Substitutions in a nanobody designed against a heme-binding protein from Triparma

The target, a heme-binding protein from Triparma (possibly one domain of it): MPKSIKTLTLAEAEQISAKIEDEASSRSLLMCFTIVDCGGREVLSKRMDGAKFTSVSIARNKALTSSGHMKPTSVLGTAGNRSIELSNNQMFSVVGGGRPICFEGEVVGAVGISGGTPAEDDEIARNAIGSVFPQSKL

The starting nanobody, numbered sequentially along its chain: QVQLQESGGGLVQAGGSLRLSCAASGSIFSDYEMGWYRQAPGKQRELVAVIYNKRIYYADSVKGRFTISRDNAKNTVYLQMDSLRPEDTAVYYCNAALAGGDYENYWGQGTQVTVSS

This is the structural model for those sequences.
Amino acid sequence: MPKSIKTLTLAEAEQISAKIEDEASSRSLLMCFTIVDCGGREVLSKRMDGAKFTSVSIARNKALTSSGHMKPTSVLGTAGNRSIELSNNQMFSVVGGGRPICFEGEVVGAVGISGGTPAEDDEIARNAIGSVFPQSKL
Amino acid sequence: QVQLQESGGGLVQAGGSLRLSCAASGSIFSDYEMGWYRQAPGKQRELVAVIYNKRIYYADSVKGRFTISRDNAKNTVYLQMDSLRPEDTAVYYCNAALAGGDYENYWGQGTQVTVSS
Repeated sequence: MPKSIKTLTLAEAEQISAKIEDEASSRSLLMCFTIVDCGGREVLSKRMDGAKFTSVSIARNKALTSSGHMKPTSVLGTAGNRSIELSNNQMFSVVGGGRPICFEGEVVGAVGISGGTPAEDDEIARNAIGSVFPQSKL
Repeated sequence: QVQLQESGGGLVQAGGSLRLSCAASGSIFSDYEMGWYRQAPGKQRELVAVIYNKRIYYADSVKGRFTISRDNAKNTVYLQMDSLRPEDTAVYYCNAALAGGDYENYWGQGTQVTVSS
């Protein structure tokens, strides 16, 4: 029997997106962000006007990494070990700003943000996810 | 290549103070967010404090007790830890990461801080 899995909807991604834009604007930050479903498939991607173009792929990489490893990207880096960064055609990132979205004990998607510092990207991702999934704690 | 070296860890009684230093070898400049993370046994690594230009962020658990500062001439970041508590016991890691850049992310090896009750 195939297994049923829960995954992020577009409507939920749009709510998270709106919160990211609000948070970025309130901090005078220009950001790119990507929201993926439980399979790492892109649901939504945006570049705020004036955000650096290079941040588009960086945000995507953070989202993919966080969905695949089911962890914030900020906890994956280590001194001297680059195995995650070099995997998957180098489409992964261990820089802060990627976070999984959790619902009822399952990862249903992830957010990746680039354009601020890694800590700012991570905090905004956490706040935006929490505004829609208040029980998400990864 | 950039290497980060932490120093200043050790054993201290609750209520005491320690100052951590992280010296960078190589070119670390104003475009890097630098700071400190910590990992207690059996827990996920967590942000403690970061500094980027004039912007400073502290975890809620350390606000008012810890102070981060940066000396660009010495290529060094400091963490002054006051009013230490047993729950501050952890390995403290220095981090330097280029804002918006995936390829410029550096970690130190960590320094142990142990706060006895």

All structures and outcomes described here were computed, not measured, and real binding may differ from these predictions.

1. The first candidate, N105G in CDR3, was predicted to be strongly deleterious. In the starting design, N105 donated a hydrogen bond to the backbone of target V94 and lay against V95, both in a loop. With glycine, the nanobody could not be placed reliably on the target. Glycine has no side chain to reach this loop and also makes a backbone more flexible, and either effect may have unsettled CDR3.

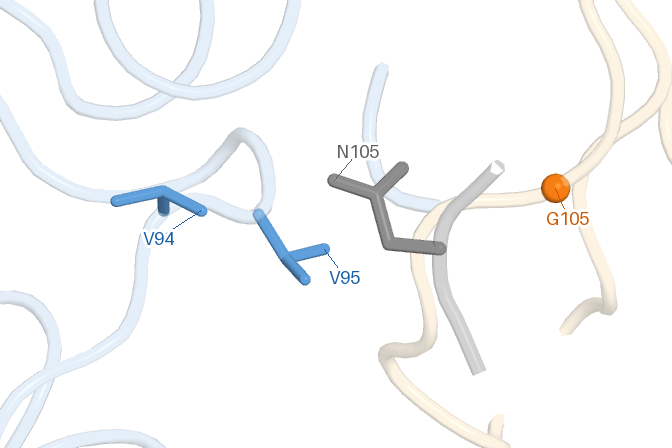
N105G beside target V94 and V95, with the old side chain in gray, the new one in orange and target residues in blue. Each close-up shows one of several predicted models, with close polar atoms joined by dashes; the text goes by what most predictions agree on, which may be fewer bonds.

2. Y57L, in CDR2, was predicted to be beneficial. The tyrosine had only grazed target E123, whereas the leucine rested on A119 in the same helix. Leucine suits the small nonpolar side chain of alanine, but the gain may instead have come from removing a bulky ring that contributed little. This candidate became the best design so far.

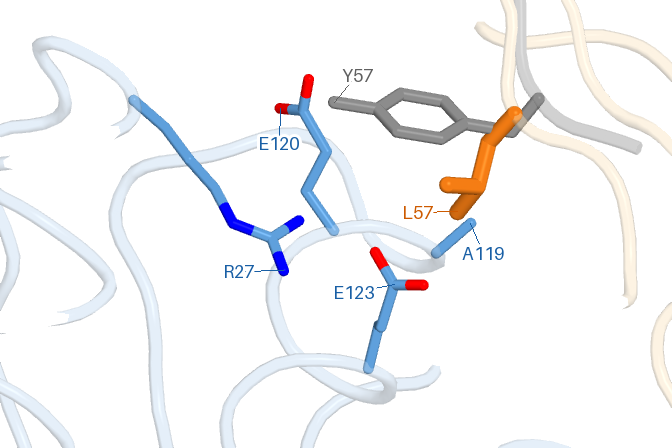
Y57L with target R27, A119, E120 and E123.

3. Lengthening a CDR2 side chain with V50L was predicted to be strongly deleterious. V50 had been in contact with target A119, and the leucine candidate gave no dependable binding arrangement. The substitution kept the hydrophobic character but added a carbon and moved the branch point outward, which suggests that the space beside A119 was too tight for the new shape. Valine was retained.

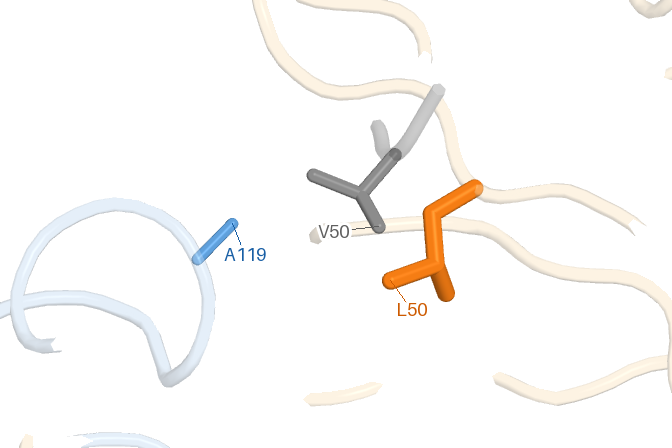
V50L with target A119.

4. The prediction for N53K, also in CDR2, was beneficial. Neither asparagine nor lysine made a lasting contact with the target, so the contacts do not explain the gain. An effect on the shape of the loop or on overall charge is possible. K53 joined L57 in the best design so far.

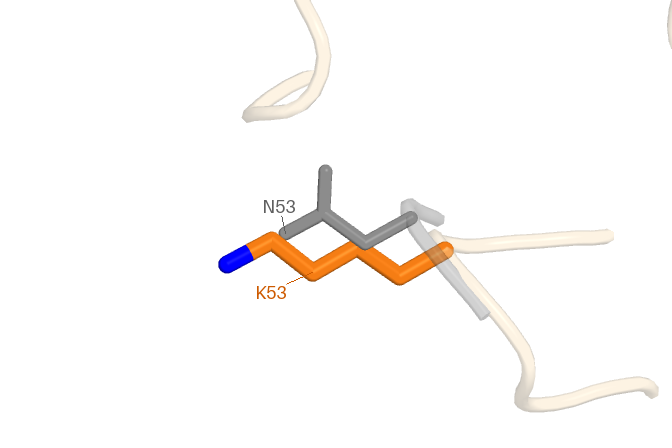
N53K, with no target residue near enough to be drawn.

5. In CDR1, E33W was predicted to be strongly deleterious. E33 had fitted against target T117, P118 and A119, where a loop runs into a helix, and had formed hydrogen bonds with T117 and the backbone of A119. No reliable complex emerged with tryptophan. A carboxylate is well suited to the free backbone NH groups at the start of a helix, and a large indole ring probably could neither accept those bonds nor fit the space.

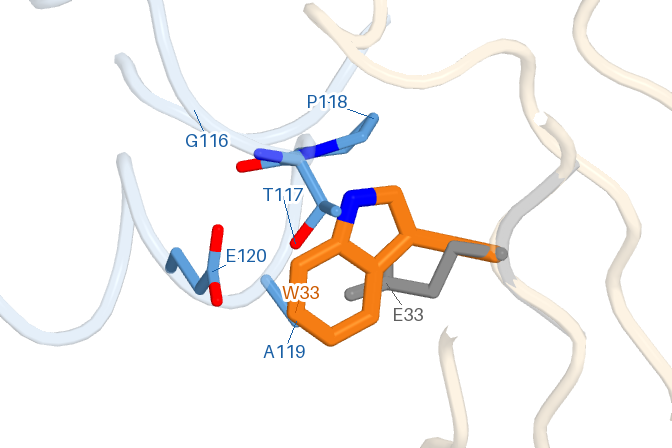
E33W laid onto the earlier design's pose, with target G116, T117, P118, A119 and E120.

6. A97W, at the base of CDR3, was predicted to be strongly deleterious. The methyl group of A97 had sat against the ring of target P118, and with tryptophan the placement of the nanobody became uncertain. Aromatic rings often pair well with proline, but where an alanine already reaches the target there is probably little room for one. Alanine stayed.

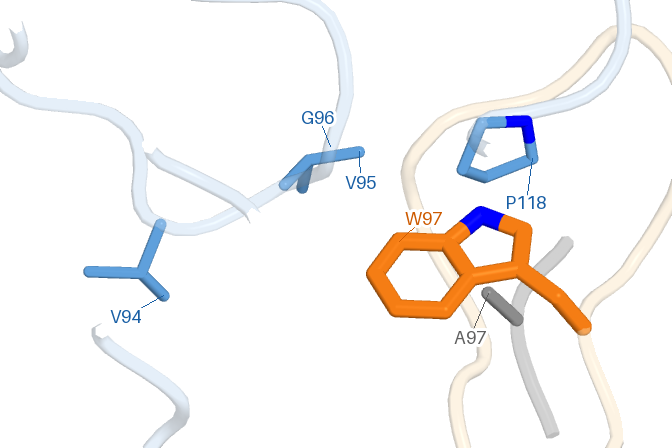
A97W with target V94, V95, G96 and P118.

7. E33Y was predicted to be strongly deleterious. It removed the glutamate that bonded to target T117 and the A119 backbone, and like tryptophan it yielded no trustworthy complex. Tyrosine can form hydrogen bonds, but its hydroxyl is uncharged and lies at the far end of a rigid ring. Together the two substitutions suggest that this site needed the size or charge of glutamate, or both.

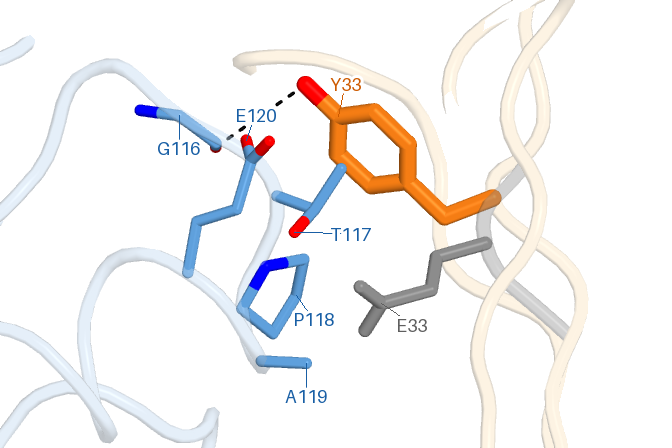
E33Y with target G116, T117, P118, A119 and E120.

8. N105Y was predicted to be neutral. The tyrosine gave up the hydrogen bond to the backbone of target V94 but still touched V94 and V95, extended to R82 and E85, and formed a hydrogen bond with E85. Elsewhere, the backbone of nanobody G100 gained a hydrogen bond to target S114, while nanobody Q44, A99 and D102 lost touch with target P72, T117 and I58, respectively. The gains and losses apparently cancelled. Set beside glycine, this suggests that a side chain covering the target loop mattered more than the particular bond made by asparagine. N105 was kept.

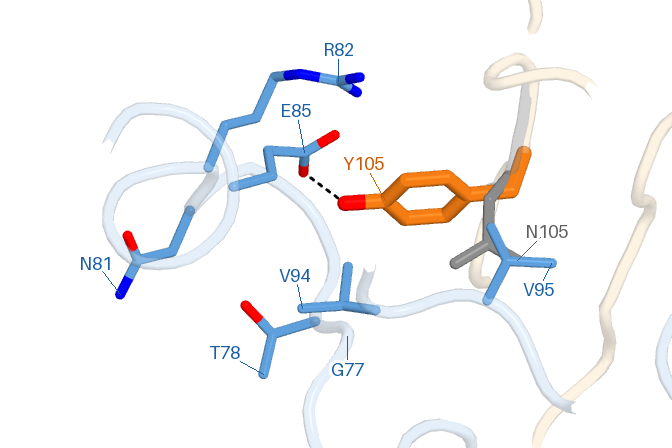
N105Y with target G77, T78, N81, R82, E85, V94 and V95.

9. Introducing a charge with L57R was predicted to be neutral. In the best design so far, L57 lay against target A119 and E120. Arginine instead reached along the helix to form a salt bridge with E123, which also brought it near the positively charged target R27. Repulsion and the lost leucine contacts may have offset the salt bridge, and leucine remained.

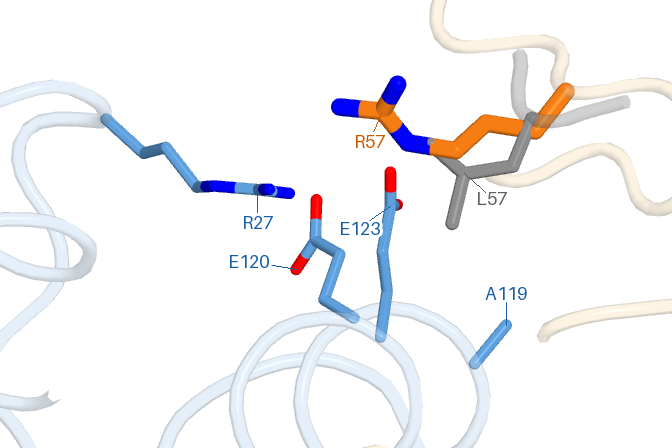
L57R with target R27, A119, E120 and E123.

10. For L98F, in CDR3, the predicted effect was deleterious. Leucine and phenylalanine both merely brushed target P118, and the only contact gained was between nanobody D102 and target V95. The contacts do not account for the decline, although the larger ring may have altered how CDR3 sat against the rest of the nanobody. The substitution was dropped.

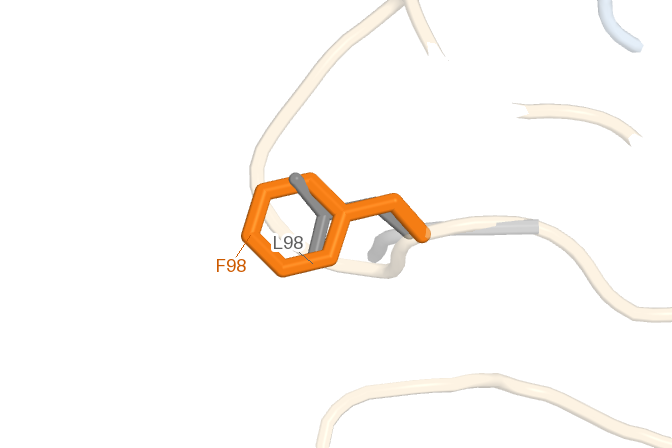
L98F, with no target residue within drawing distance.

11. At the next CDR3 position, A99L was predicted to be strongly deleterious. A99 had nestled against target T117, and the leucine candidate could not be positioned with any certainty. As at nanobody positions 50 and 97, enlarging a small side chain that met the target's T117 to A119 segment probably caused crowding. A99 was left in place.

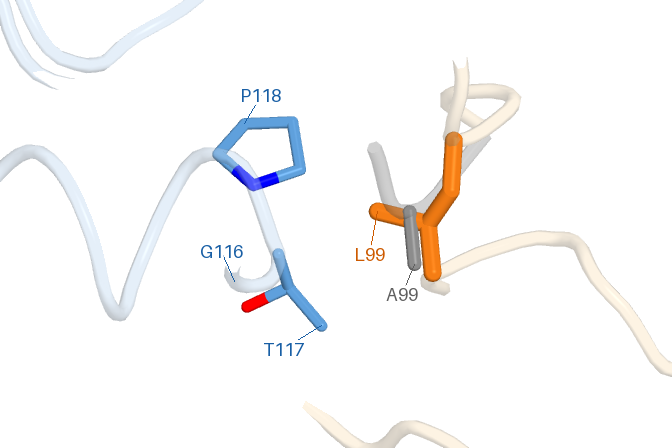
A99L with target G116, T117 and P118.

12. L57N was predicted to be neutral. Asparagine lost the leucine's contacts with target A119 and E120 and only skimmed E123, much as the original tyrosine had. Since leucine, arginine and asparagine fared alike despite different contacts, the earlier gain at this position more likely came from removing tyrosine than from touching A119. The best design so far kept L57.

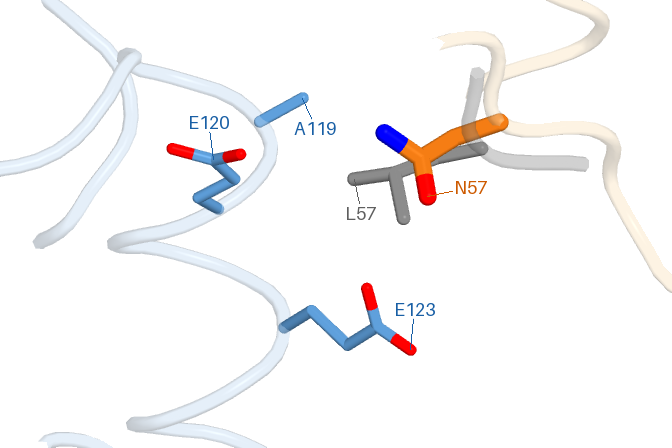
L57N with target A119, E120 and E123.

13. Shrinking a CDR2 side chain with Y52S was predicted to be strongly deleterious. The ring of Y52 had leaned on target T117, whereas serine made no persistent contact. Nanobody L57 also came away from target A119 and E120, and nanobody Q44 from target P72. Nanobody R55 gained a salt bridge with target E123 but moved near the like charge of target R27. These wider changes suggest that the ring helped hold CDR2 in position, and it was retained.

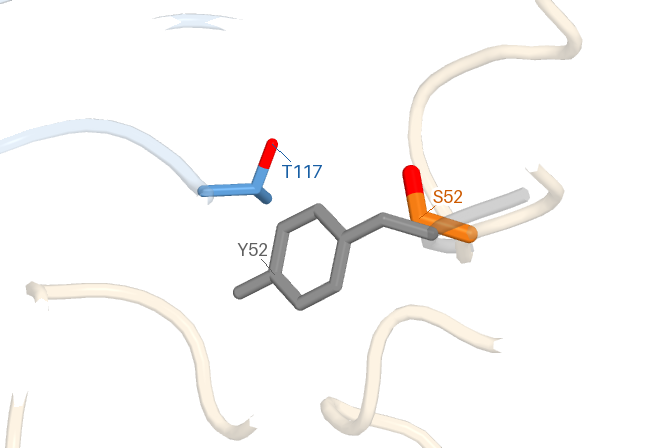
Y52S with target T117.

14. Y52Q was predicted to be strongly deleterious as well. Glutamine still reached target T117, although nanobody L57 lost its contact with target E120. Simply touching T117 was therefore not enough. A flexible polar chain, like the short serine, probably could not replace the broad, rigid surface of the tyrosine ring.

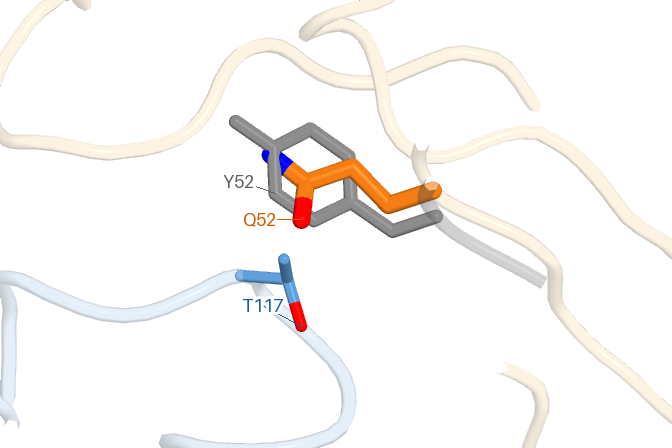
Y52Q with target T117.

15. R55H, in CDR2, was predicted to be strongly deleterious. R55 had formed a salt bridge with target E120, and the histidine candidate produced no convincing complex. Histidine is shorter than arginine and mostly uncharged at neutral pH, so it probably lacked both the reach and the charge to pair with this glutamate. Arginine stayed.

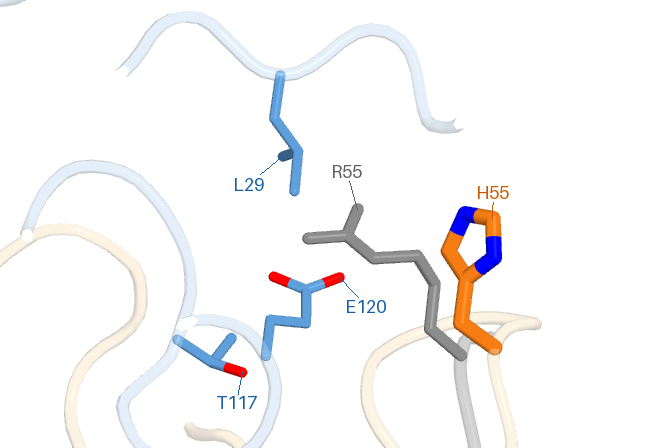
R55H with target L29, T117 and E120.

16. The CDR3 substitution Y103T was predicted to be beneficial. The tyrosine had made no consistent contact with the target, and the threonine came only marginally into contact with target R82. So slight a contact hardly explains the gain, though a smaller, beta-branched residue may have suited the conformation of the loop. T103 was carried forward with K53 and L57 as the best design so far.

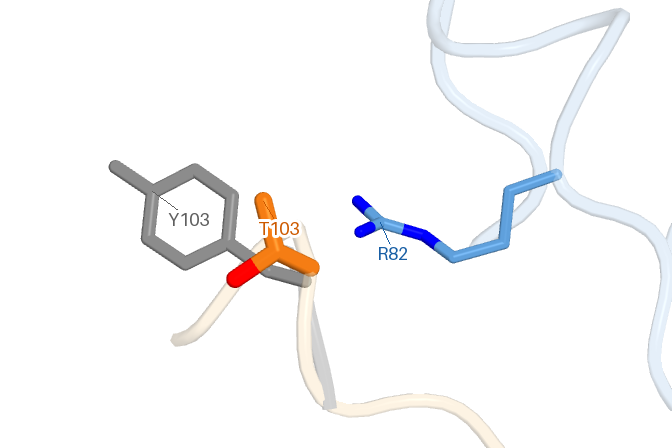
Y103T with target R82.

17. Repeated in the design carrying T103, R55H was again predicted to be strongly deleterious. The arginine had still been paired with target E120, and histidine once more left the position of the nanobody unresolved. The same result in both backgrounds supports the inference that this salt bridge helped anchor CDR2. R55 was retained.

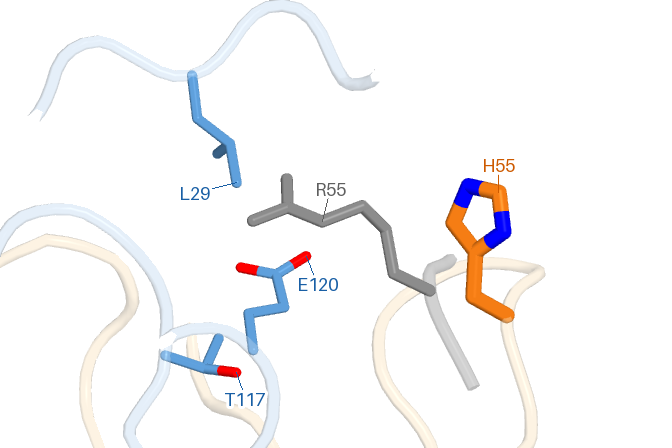
R55H with target L29, T117 and E120.

The best design overall was candidate 16, which combined N53K, Y57L and Y103T: QVQLQESGGGLVQAGGSLRLSCAASGSIFSDYEMGWYRQAPGKQRELVAVIYKKRILYADSVKGRFTISRDNAKNTVYLQMDSLRPEDTAVYYCNAALAGGDTENYWGQGTQVTVSS

It was predicted to be a large improvement on the starting design, and its interface was modelled with confidence. It kept the original contacts, and in addition nanobody L57 lay against target A119 and E120, nanobody Q44 reached target P72, and nanobody D102 touched target I58. The backbones of nanobody G100 and target G116 were joined by a hydrogen bond.

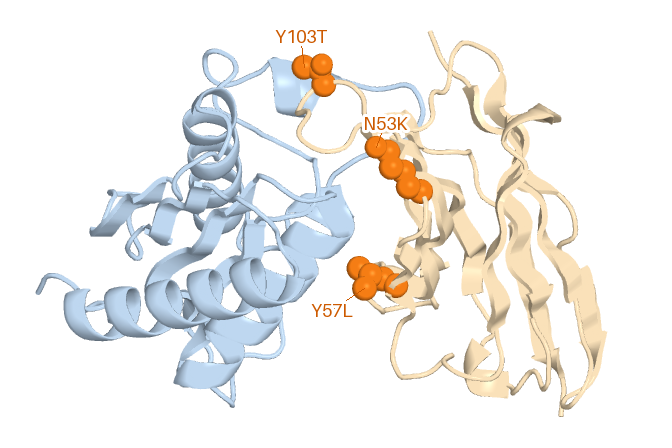
The whole final complex, with the target in pale blue, the nanobody in pale orange and the side chains that differ from the start as orange spheres.

The predictions favor a binder that fits closely around target T117 to E120, where a loop enters a helix. On the nanobody, this means glutamate at 33 to bond with target T117 and the A119 backbone, the tyrosine ring at 52 against target T117, and arginine at 55 to pair with target E120. Small nonpolar side chains complete the fit, with valine at 50 and alanine at 97 and 99. Position 105 appears to need a side chain that reaches target V94 and V95, and either asparagine or tyrosine served. Framework residues Q44, R45 and W107 met the target between P72 and A79, but they were never varied, so their importance is untested.

The predictions disfavor added bulk at nanobody positions 50, 97, 98 and 99, aromatic rings at 33, serine or glutamine at 52, histidine at 55 and glycine at 105. The favorable substitutions all lay at positions that originally had little or no contact with the target: lysine at 53, threonine at 103, and leucine at 57, where arginine and asparagine did about as well. Against this target, the predictions favor preserving the closely fitted core and making changes around its edge.